# Side-chain edits in a minibinder against a fibrillarin-like methyltransferase

The target is the fibrillarin-like rRNA/tRNA 2'-O-methyltransferase from Methanocella.

Target sequence: MSGISGVRPAGIDNVFYVTLESKDMLSTLTRYPDSDTLAFEGAYYRLWSPSTSKLASMIMKGMDIPLGKNSKVLYLGAASGTTVTRVADIACDGIVFAVEFAPRPARDLLMAIEERINVMPIIADARQPERYPPFLNKVDVIYQDVAQPEQAAIANANAERYLKSGGYLIMAIKAKSISSIENVGDIFREELQTLGKDFQIMEKASLEPLHHGHLAVIARYK

Starting binder sequence: MLTEEEKMYLKAKEHFSDYDEKSIDFYVDILENFDDPDSKEAIKFLRDLKSSGAYKNPTISQMKELVKAIKLALKRALIIVFRNQ

Folding the sequences together gives this model.
């Protein structure tokens, strides 16, 4: 039951909707097939669920995602690598620097990216970008999905050090990671104000209903 | 003629800033806690890369081995972390 019956572009390099059992599903074209990828007309497609990936949700909501095949990406909050591998499929001629601090997610990340030569793991705390090991000229894009409460401050600190002028931030803000008490709208307003010190906000959208209390932000670094 | 993999390594090389000797030493220090053949081989490679100065402009083959050695060192670092839990 692995029959793709159609493939159409999703508007981002290497991102496609595949038709499987009469349903369109988001996918990435990949150079790294495994037992879970689907073959169609000599190519391999990795299914990408918006329920488990905030970036997939952003794409399916029609946000203008600034990622392409040549992108140099600093990925903050890589977790176990599920979304990192799709970003790496997109940036097939670029590179992804995947930052994760927690030991168990970091182990899973290292396993997920073992065969990928365009992903370099950084085992570090995203709050301390000065401690990242060896280095990085400026990147084109920061993707951020962190668990720490200092979300906008983390974005600003990493951008100051590593994001090129005119580069982009793609960020998922989780209100409950910042405060369990404050009104969600107030939390988002304050985080956007903090980002606005260094970024021009280009687009924002709620990630409801799949990601409760999350705001997606695309911003351009000044 | 370069393979697709070799092109990807050259692009990765373009994205690194200057390596320094302290970065190489960091990975060697982790690996020196282990006696397995893969760790010993990685240490030898990293030390040779440092002493020759090749880390400043590695060949495609050296870049492949450097990426492999870095990923091995990080796997070893996690073993140390898990032992302390």
């Amino acid at each position: 039951m692995s029959g793709i019956s159609g493939v159409r572009p999703a508007g981002i390099d290497n991102v496609f909707y595949v038709t499987l059992e009469s349903k369109d599903m988001l996918s990435t074209l990949t150079r790294y097939p495994d037992s879970d990828t689907l073959a169609f007309e000599g190519a391999y497609y990795r299914l990408w669920s918006p329920s488990t990936s905030k970036l997939a949700s952003m794409i399916m909501k029609g946000m203008d995602i600034p990622l392409g095949k040549n992108s140099k990406v600093l990925y903050l909050g890589a977790a176990s690598g599920t979304t990192v591998t799709r970003v790496a499929d997109i940036a097939c001629d670029g590179i992804v620097f995947a930052v994760e601090f927690a030991p168990r997610p970091a182990r899973d990340l290292l396993m997920a990216i073992e065969e990928r030569i365009n992903v370099m793991p950084i085992i570090a705390d995203a709050r301390q970008p000065e401690r990242y090991p060896p280095f990085l000229n400026k990147v084109d894009v920061i993707y951020q999905d962190v668990a720490q409460p200092e979300q906008a401050a983390i974005a600003n600190a990493n951008a100051e050090r590593y994001l090129k002028s005119g580069g982009y931030l793609i960020m998922a803000i989780k209100a409950k990671s910042i405060s369990s008490i404050e009104n969600v709208g107030d939390i988002f307003r304050e985080e956007l104000q903090t980002l606005g010190k260094d970024f021009q906000i280009m687009e924002k959208a709620s990630l409801e209903p799949l990601h409760h209390g999350h705001l997606a932000v695309i911003a351009r670094y000044k | 003629m370069l393979t697709e993999e070799e092109k990807m390594y050259l692009k990765a090389k373009e994205h690194f800033s200057d390596y320094d000797e302290k970065s190489i030493d960091f990975y060697v220090d982790i690996l020196e806690n282990f006696d397995d053949p893969d760790s010993k081989e990685a240490i030898k490679f990293l030390r040779d890369l440092k002493s020759s100065g090749a880390y400043k402009n590695p060949t495609i083959s050296q870049m492949k081995e450097l990426v492999k050695a870095i990923k091995l060192a990080l796997k070893r670092a996690l073993i140390i972390v898990f032992r302390n839990q």

All structures and outcomes described here come from computational predictions of the complex and its interface, not from measurements.

## E5Q

Binder E5, in helix 1, only grazes target I117, and glutamine removes its charge while keeping its size. Predicted binding is essentially unchanged. Q5 makes the same marginal contact, which suggests that the charge matters little here. The starting design remains the baseline.

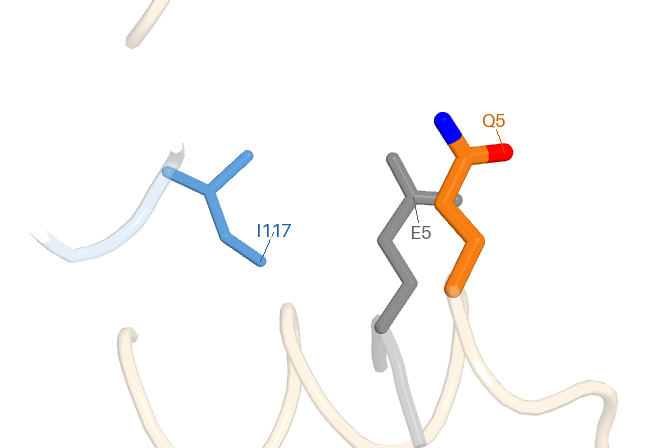
E5Q near target I117, with the old side chain in gray, the new one in orange and target residues in blue. These views use one predicted model apiece and draw its polar contacts as dashes; the discussion ignores those that don't recur across predictions.

## Y27F

In helix 2, binder Y27 lies just within reach of target P133. The edit removes its hydroxyl group. Predicted affinity is much higher, and this variant becomes the baseline.

F27 rests against target F135, as binder S23 now does. Elsewhere, binder K71 gains a hydrogen bond to the backbone of target E114, and binder E4 loses its salt bridge to target R31. A ring with no hydroxyl to keep solvated probably settles more easily against this nonpolar target loop.

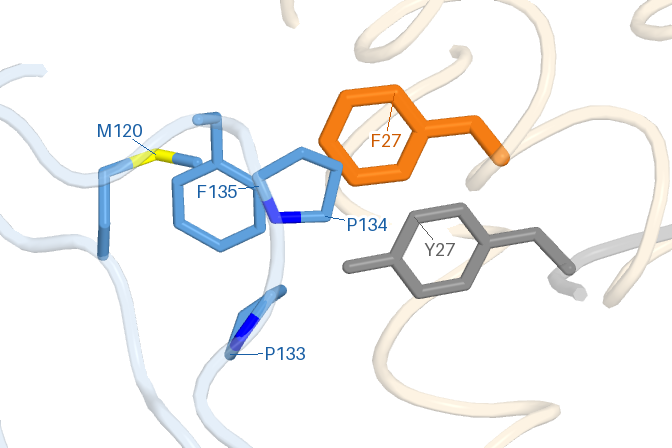
Y27F with target M120, P133, P134 and F135.

## Y19F

The same exchange is made at binder Y19, a loop residue lying against target F135. Predicted affinity hardly moves, and the baseline keeps tyrosine.

F19 retains the ring contact. Binder F16 gains contact with target F135, and binder V67 and K71 with target M120. However, binder S23 and I70 lose their respective contacts with those residues, and K71 loses its hydrogen bond to target E114. These shifts may cancel.

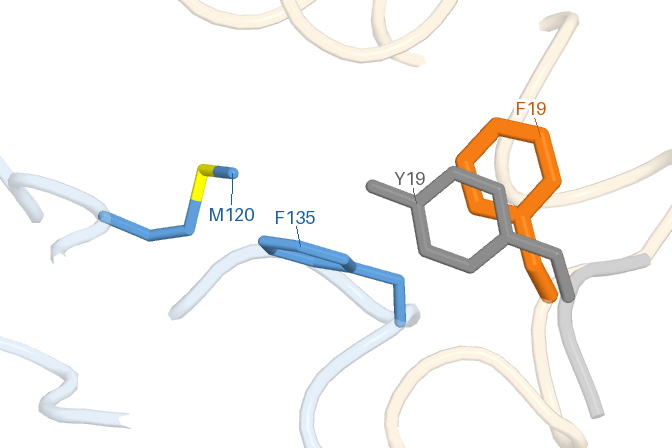
Y19F beside target M120 and F135.

## K75I

Binder K75, in helix 4, forms a salt bridge with target E114. With isoleucine in its place, predicted binding is weaker, so the edit is dropped.

I75 only brushes target L110, and binder S23 loses contact with target F135. The likely cost is giving up a charge pair without gaining substantial packing in return.

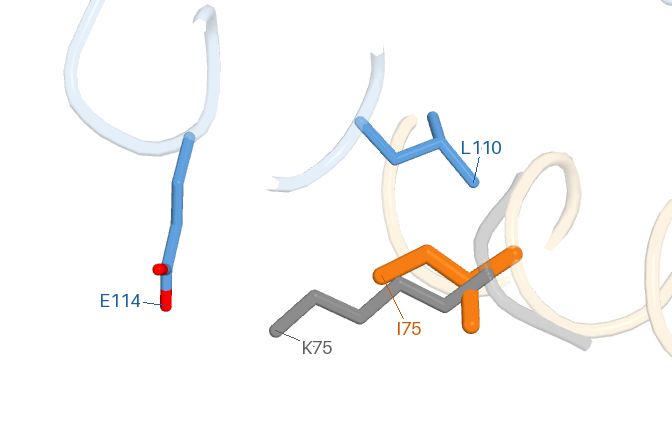
K75I with target L110 and E114.

## H15M

In helix 1, binder H15 sits against the target strand residues K72 and I95. Methionine replaces its polar ring with a flexible, nonpolar chain. This edit is expected to reduce affinity sharply, and histidine stays.

M15 still touches target I95 but exchanges K72 for N118, while binder S23 loses contact with target F135. The site appears to need something more specific than nonpolar bulk, perhaps the shape and hydrogen-bonding ability of imidazole.

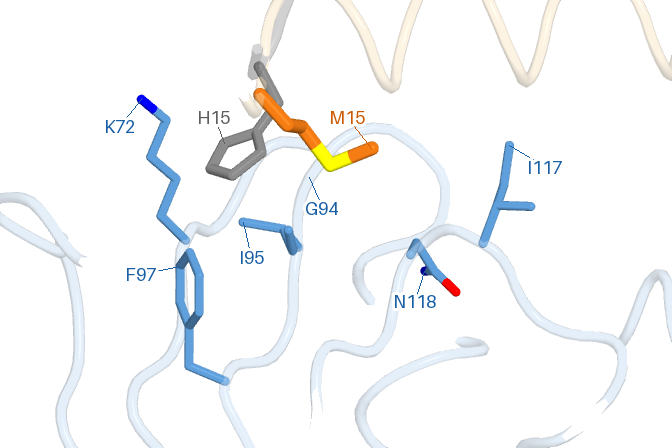
H15M among target K72, G94, I95, F97, I117 and N118.

## F82E

Binder F82, near the end of helix 4, contacts target P103. The edit exchanges its aromatic ring for a carboxylate. Predicted binding is improved, and F82E joins Y27F in the baseline.

E82 forms a salt bridge with target R107. That pairing plausibly outweighs the accompanying losses: the hydrogen bond from binder K71 to the backbone of target E114, and the contact between binder L78 and target I123.

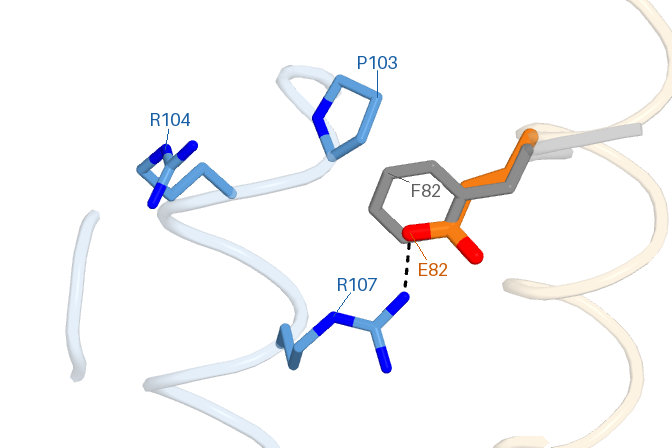
F82E with target P103, R104 and R107.

## D18Y

The binder loop residue D18, which lies against target N137, is changed to tyrosine. Predicted affinity is far lower, and the baseline is retained.

Y18 still touches N137, and binder E82 takes over from Q85 in contacting target P103. These small changes do not explain so large an effect. The loop may depend on the charge or compactness of aspartate.

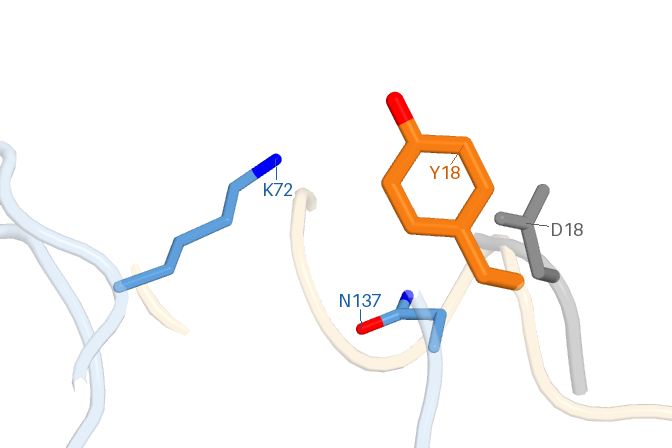
D18Y near target K72 and N137.

## F16D

In the same binder loop, F16 rests on target I95 and M120. The edit puts a short, acidic side chain in its place. Predicted binding is greatly reduced, and phenylalanine is kept.

The variant cannot be placed reliably on the target, so its contacts are unknown. A reasonable inference is that this hydrophobic patch needs nonpolar cover and offers little compensation for burying a charge.

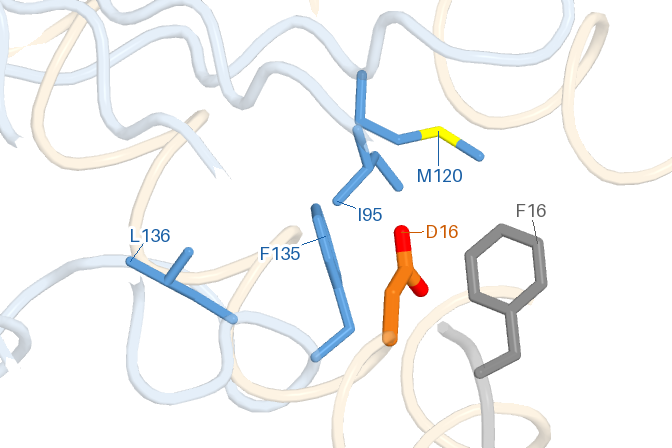
F16D superimposed on the baseline pose, with target I95, M120, F135 and L136.

## L78F

From helix 4, binder L78 meets P103, A106, R107 and L110 along a target helix. Enlarging it to phenylalanine leaves predicted affinity about the same, and leucine remains.

F78 keeps those partners and also reaches target I123, while binder K71 gains contact with target M120. The ring seems to be accommodated, but wider contact need not mean a better fit.

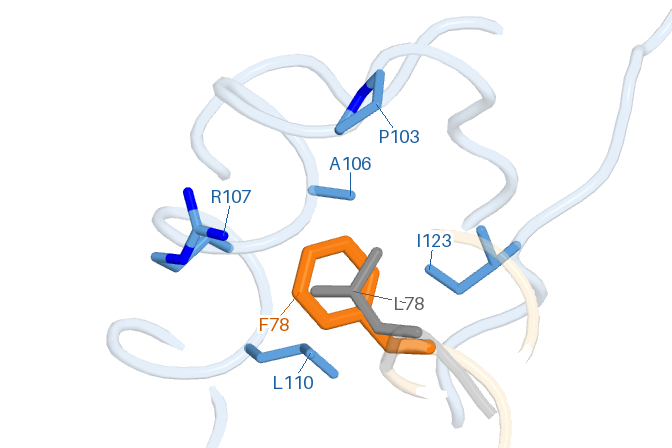
L78F with target P103, A106, R107, L110 and I123.

## H15R

In the current baseline, binder H15 touches target K72, G94 and I95 and hydrogen-bonds to the backbone of target D93. Its own backbone bonds to target N137. Arginine offers a longer, positively charged side chain. Predicted binding is weaker, and the edit is set aside.

R15 bonds to the backbone of target C92 and G94 and lies against D93, G94, I95 and N118. Binder K71 regains its bond to target E114, while binder M8 loses contact with target R31. Since both methionine and arginine fall short, the particular geometry of histidine probably matters.

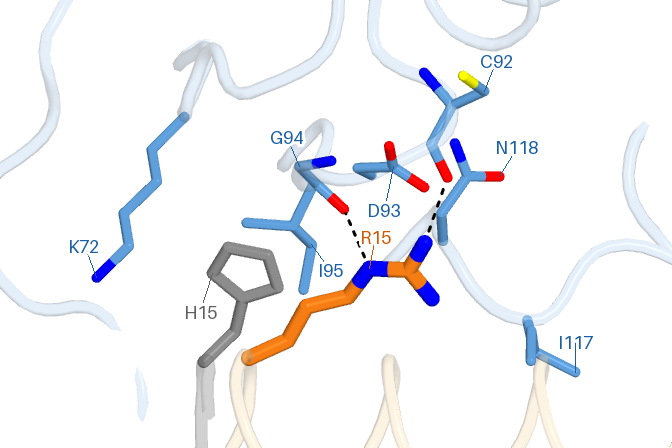
H15R among target K72, C92, D93, G94, I95, I117 and N118.

## L74E

Binder L74, in helix 4, makes nonpolar contacts with target P121 and F135. Glutamate introduces a charge among them. Predicted affinity is higher, and the edit is carried forward.

E74 stays against P121 and hydrogen-bonds to the backbone of target I123. Helix 2 also engages further: binder S23 bonds to the backbone of target F135, and binder F26 and F27 meet target Y132 and P133, respectively. A backbone NH on a strand can partner a carboxylate, which may explain why a charge suits this seemingly hydrophobic site. The helix 2 contacts may contribute too.

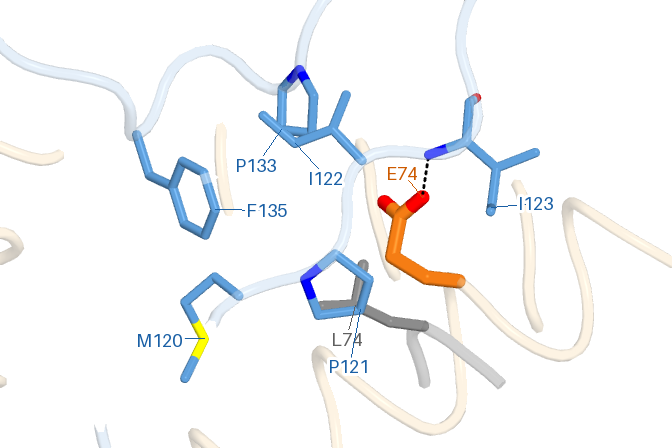
L74E with target M120, P121, I122, I123, P133 and F135.

## M8Q

Binder M8, in helix 1, touches target Y32 and I117. Glutamine is similar in length but polar. Predicted binding is about as strong as before, so methionine stays.

Q8 keeps the I117 contact and forms a hydrogen bond to Y32, apparently an even trade for the nonpolar contact it replaces.

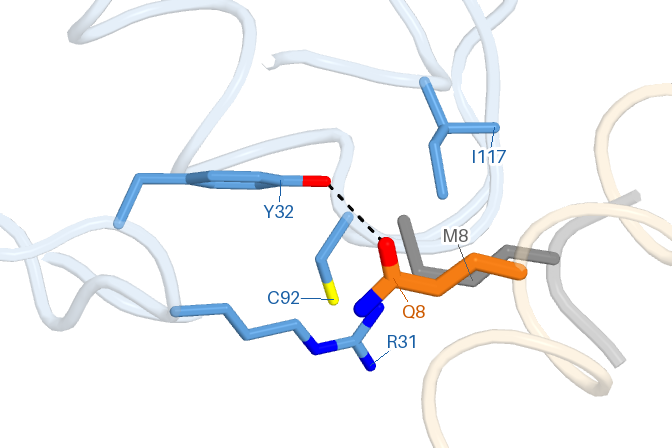
M8Q near target R31, Y32, C92 and I117.

## K75L

Binder K75 now lies against target L110 as well as pairing with target E114. This variant substitutes leucine. There is no appreciable change in predicted affinity, and the baseline keeps lysine.

L75 gives up the salt bridge but maintains packing with L110, which isoleucine scarcely reached. Leucine also suits helices better than the β-branched isoleucine. Either feature could offset the lost charge pair, although the two variants come from different baselines.

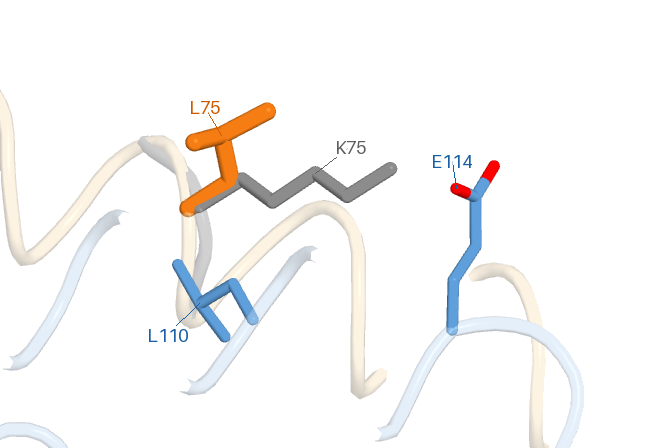
K75L with target L110 and E114.

## A77E

Binder A77, in helix 4, has only a glancing contact with target I123. When it is lengthened to glutamate, predicted binding is effectively unchanged, and the edit is not retained.

E77 lies against I123, and binder E74 gains contact with target I122. The cost of placing another carboxylate near E74 may cancel the added packing.

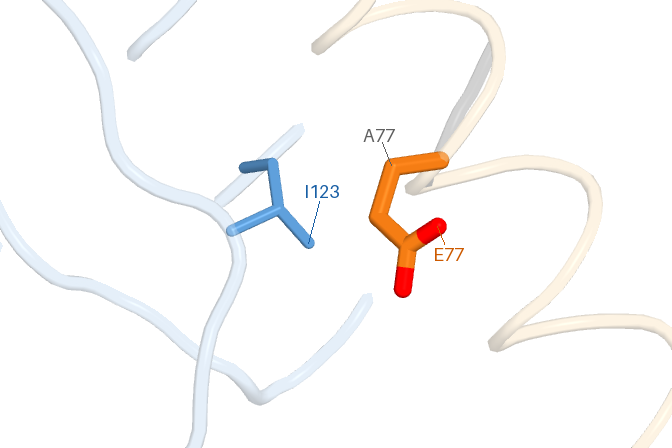
A77E beside target I123.

## K11R

In helix 1, binder K11 contacts target D93. Arginine preserves its positive charge. Predicted affinity stays level, leaving the baseline as it is.

R11 forms a salt bridge with D93 but also comes close to target R31. Attraction and repulsion probably balance.

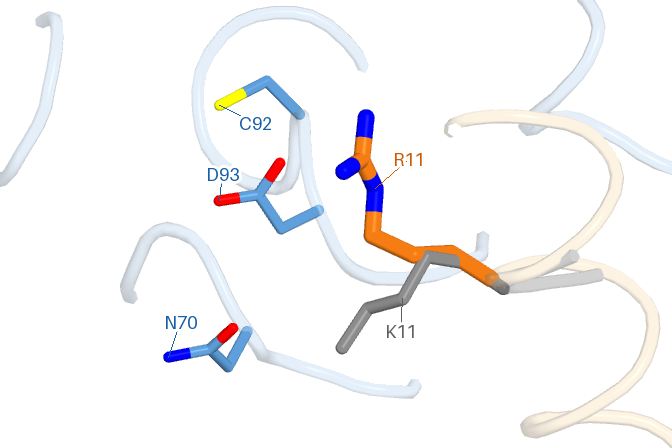
K11R with target N70, C92 and D93.

## V81I

Binder V81, in helix 4, leans on target F101, and isoleucine extends it by one carbon. The edit is expected to have little effect on affinity, and valine is kept.

I81 meets the same ring and finds no new partner, so the extra carbon appears to add little.

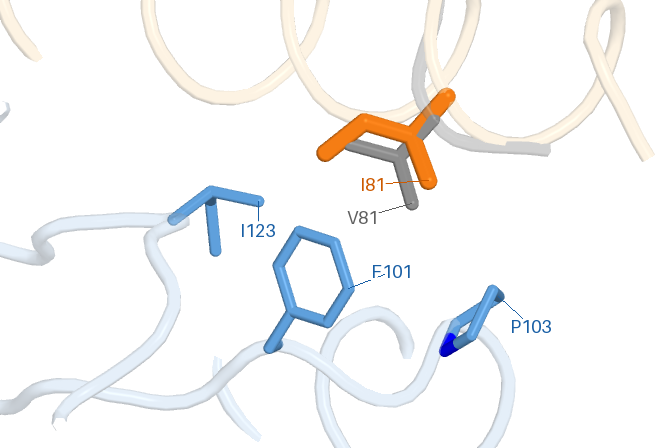
V81I near target F101, P103 and I123.

## L78F with E74 present

With E74 in the binder, L78 already reaches target I123 in addition to P103, A106, R107 and L110. Phenylalanine is substituted in this setting. Predicted binding is reduced, and leucine stays.

F78 has the same partners, while binder E82 loses contact with target P103. The larger ring now brings no new contact and may displace its neighbor, which could explain why an earlier neutral edit carries a cost here.

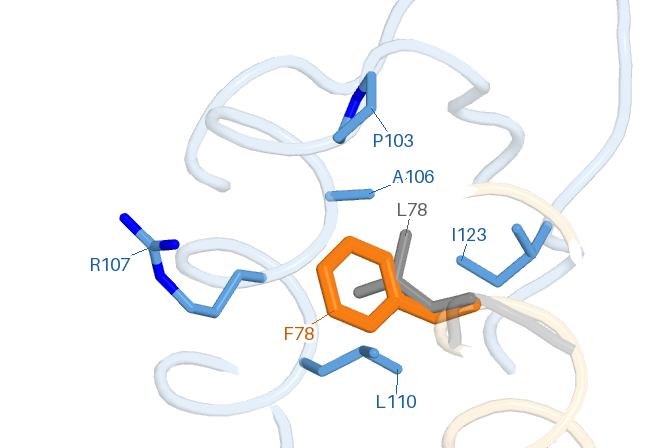
L78F among target P103, A106, R107, L110 and I123.

## Y19F with E74 and E82 present

Binder Y19 still lies against target F135, and its hydroxyl is removed from a baseline that now includes L74E and F82E. Predicted binding is stronger, and the variant becomes the baseline.

F19 keeps the F135 contact, and binder E74 gains contact with target I122. These contacts do not fully explain the difference from the earlier neutral result. The closer engagement of helix 2 around target F135 may favor a less polar ring.

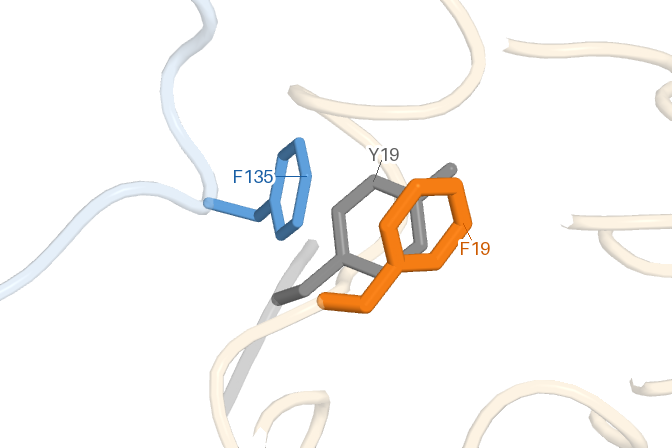
Y19F beside target F135.

## The design with Y19F, Y27F, L74E and F82E

The best design overall combines these four edits. Its predicted affinity is far higher than that of the starting design, and its interface is modelled with confidence.

Final binder sequence: MLTEEEKMYLKAKEHFSDFDEKSIDFFVDILENFDDPDSKEAIKFLRDLKSSGAYKNPTISQMKELVKAIKLAEKRALIIVERNQ

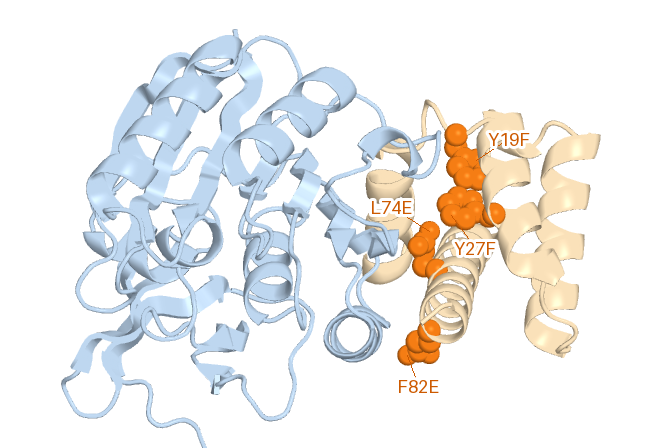
The whole final complex, with the target in pale blue, the binder in pale orange and the side chains that differ from the start as orange spheres.

## What the target wants from a binder

The predictions favor nonpolar aromatic rings around target F135. Binder F16, F19 and F27 all meet it, with F16 also covering target M120 and binder F26 lying along target Y132 to P134. Phenylalanine is strongly preferred to tyrosine at binder position 27, whereas its advantage at 19 depends on the surrounding sequence.

Along binder helix 4, they favor leucine at 78 against the target helix, flanked by glutamates with defined partners: E74 for the backbone of target I123 and E82 for target R107. Binder K71 supplies further hydrogen bonds to the target backbone, although no variant tests it. Binder position 75 accepts lysine, which pairs with target E114, or leucine, which rests on target L110. At the end of binder helix 1 and in the following loop, H15 and D18 are preferred to the replacements tried.

The binder edits to avoid, on these predictions, are aspartate at 16, tyrosine at 18, methionine or arginine at 15 and isoleucine at 75. Phenylalanine at 78 is neutral at best. Positions 5, 8, 11, 77 and 81 tolerate the edits tried but gain nothing in predicted affinity, even where a new hydrogen bond or salt bridge forms.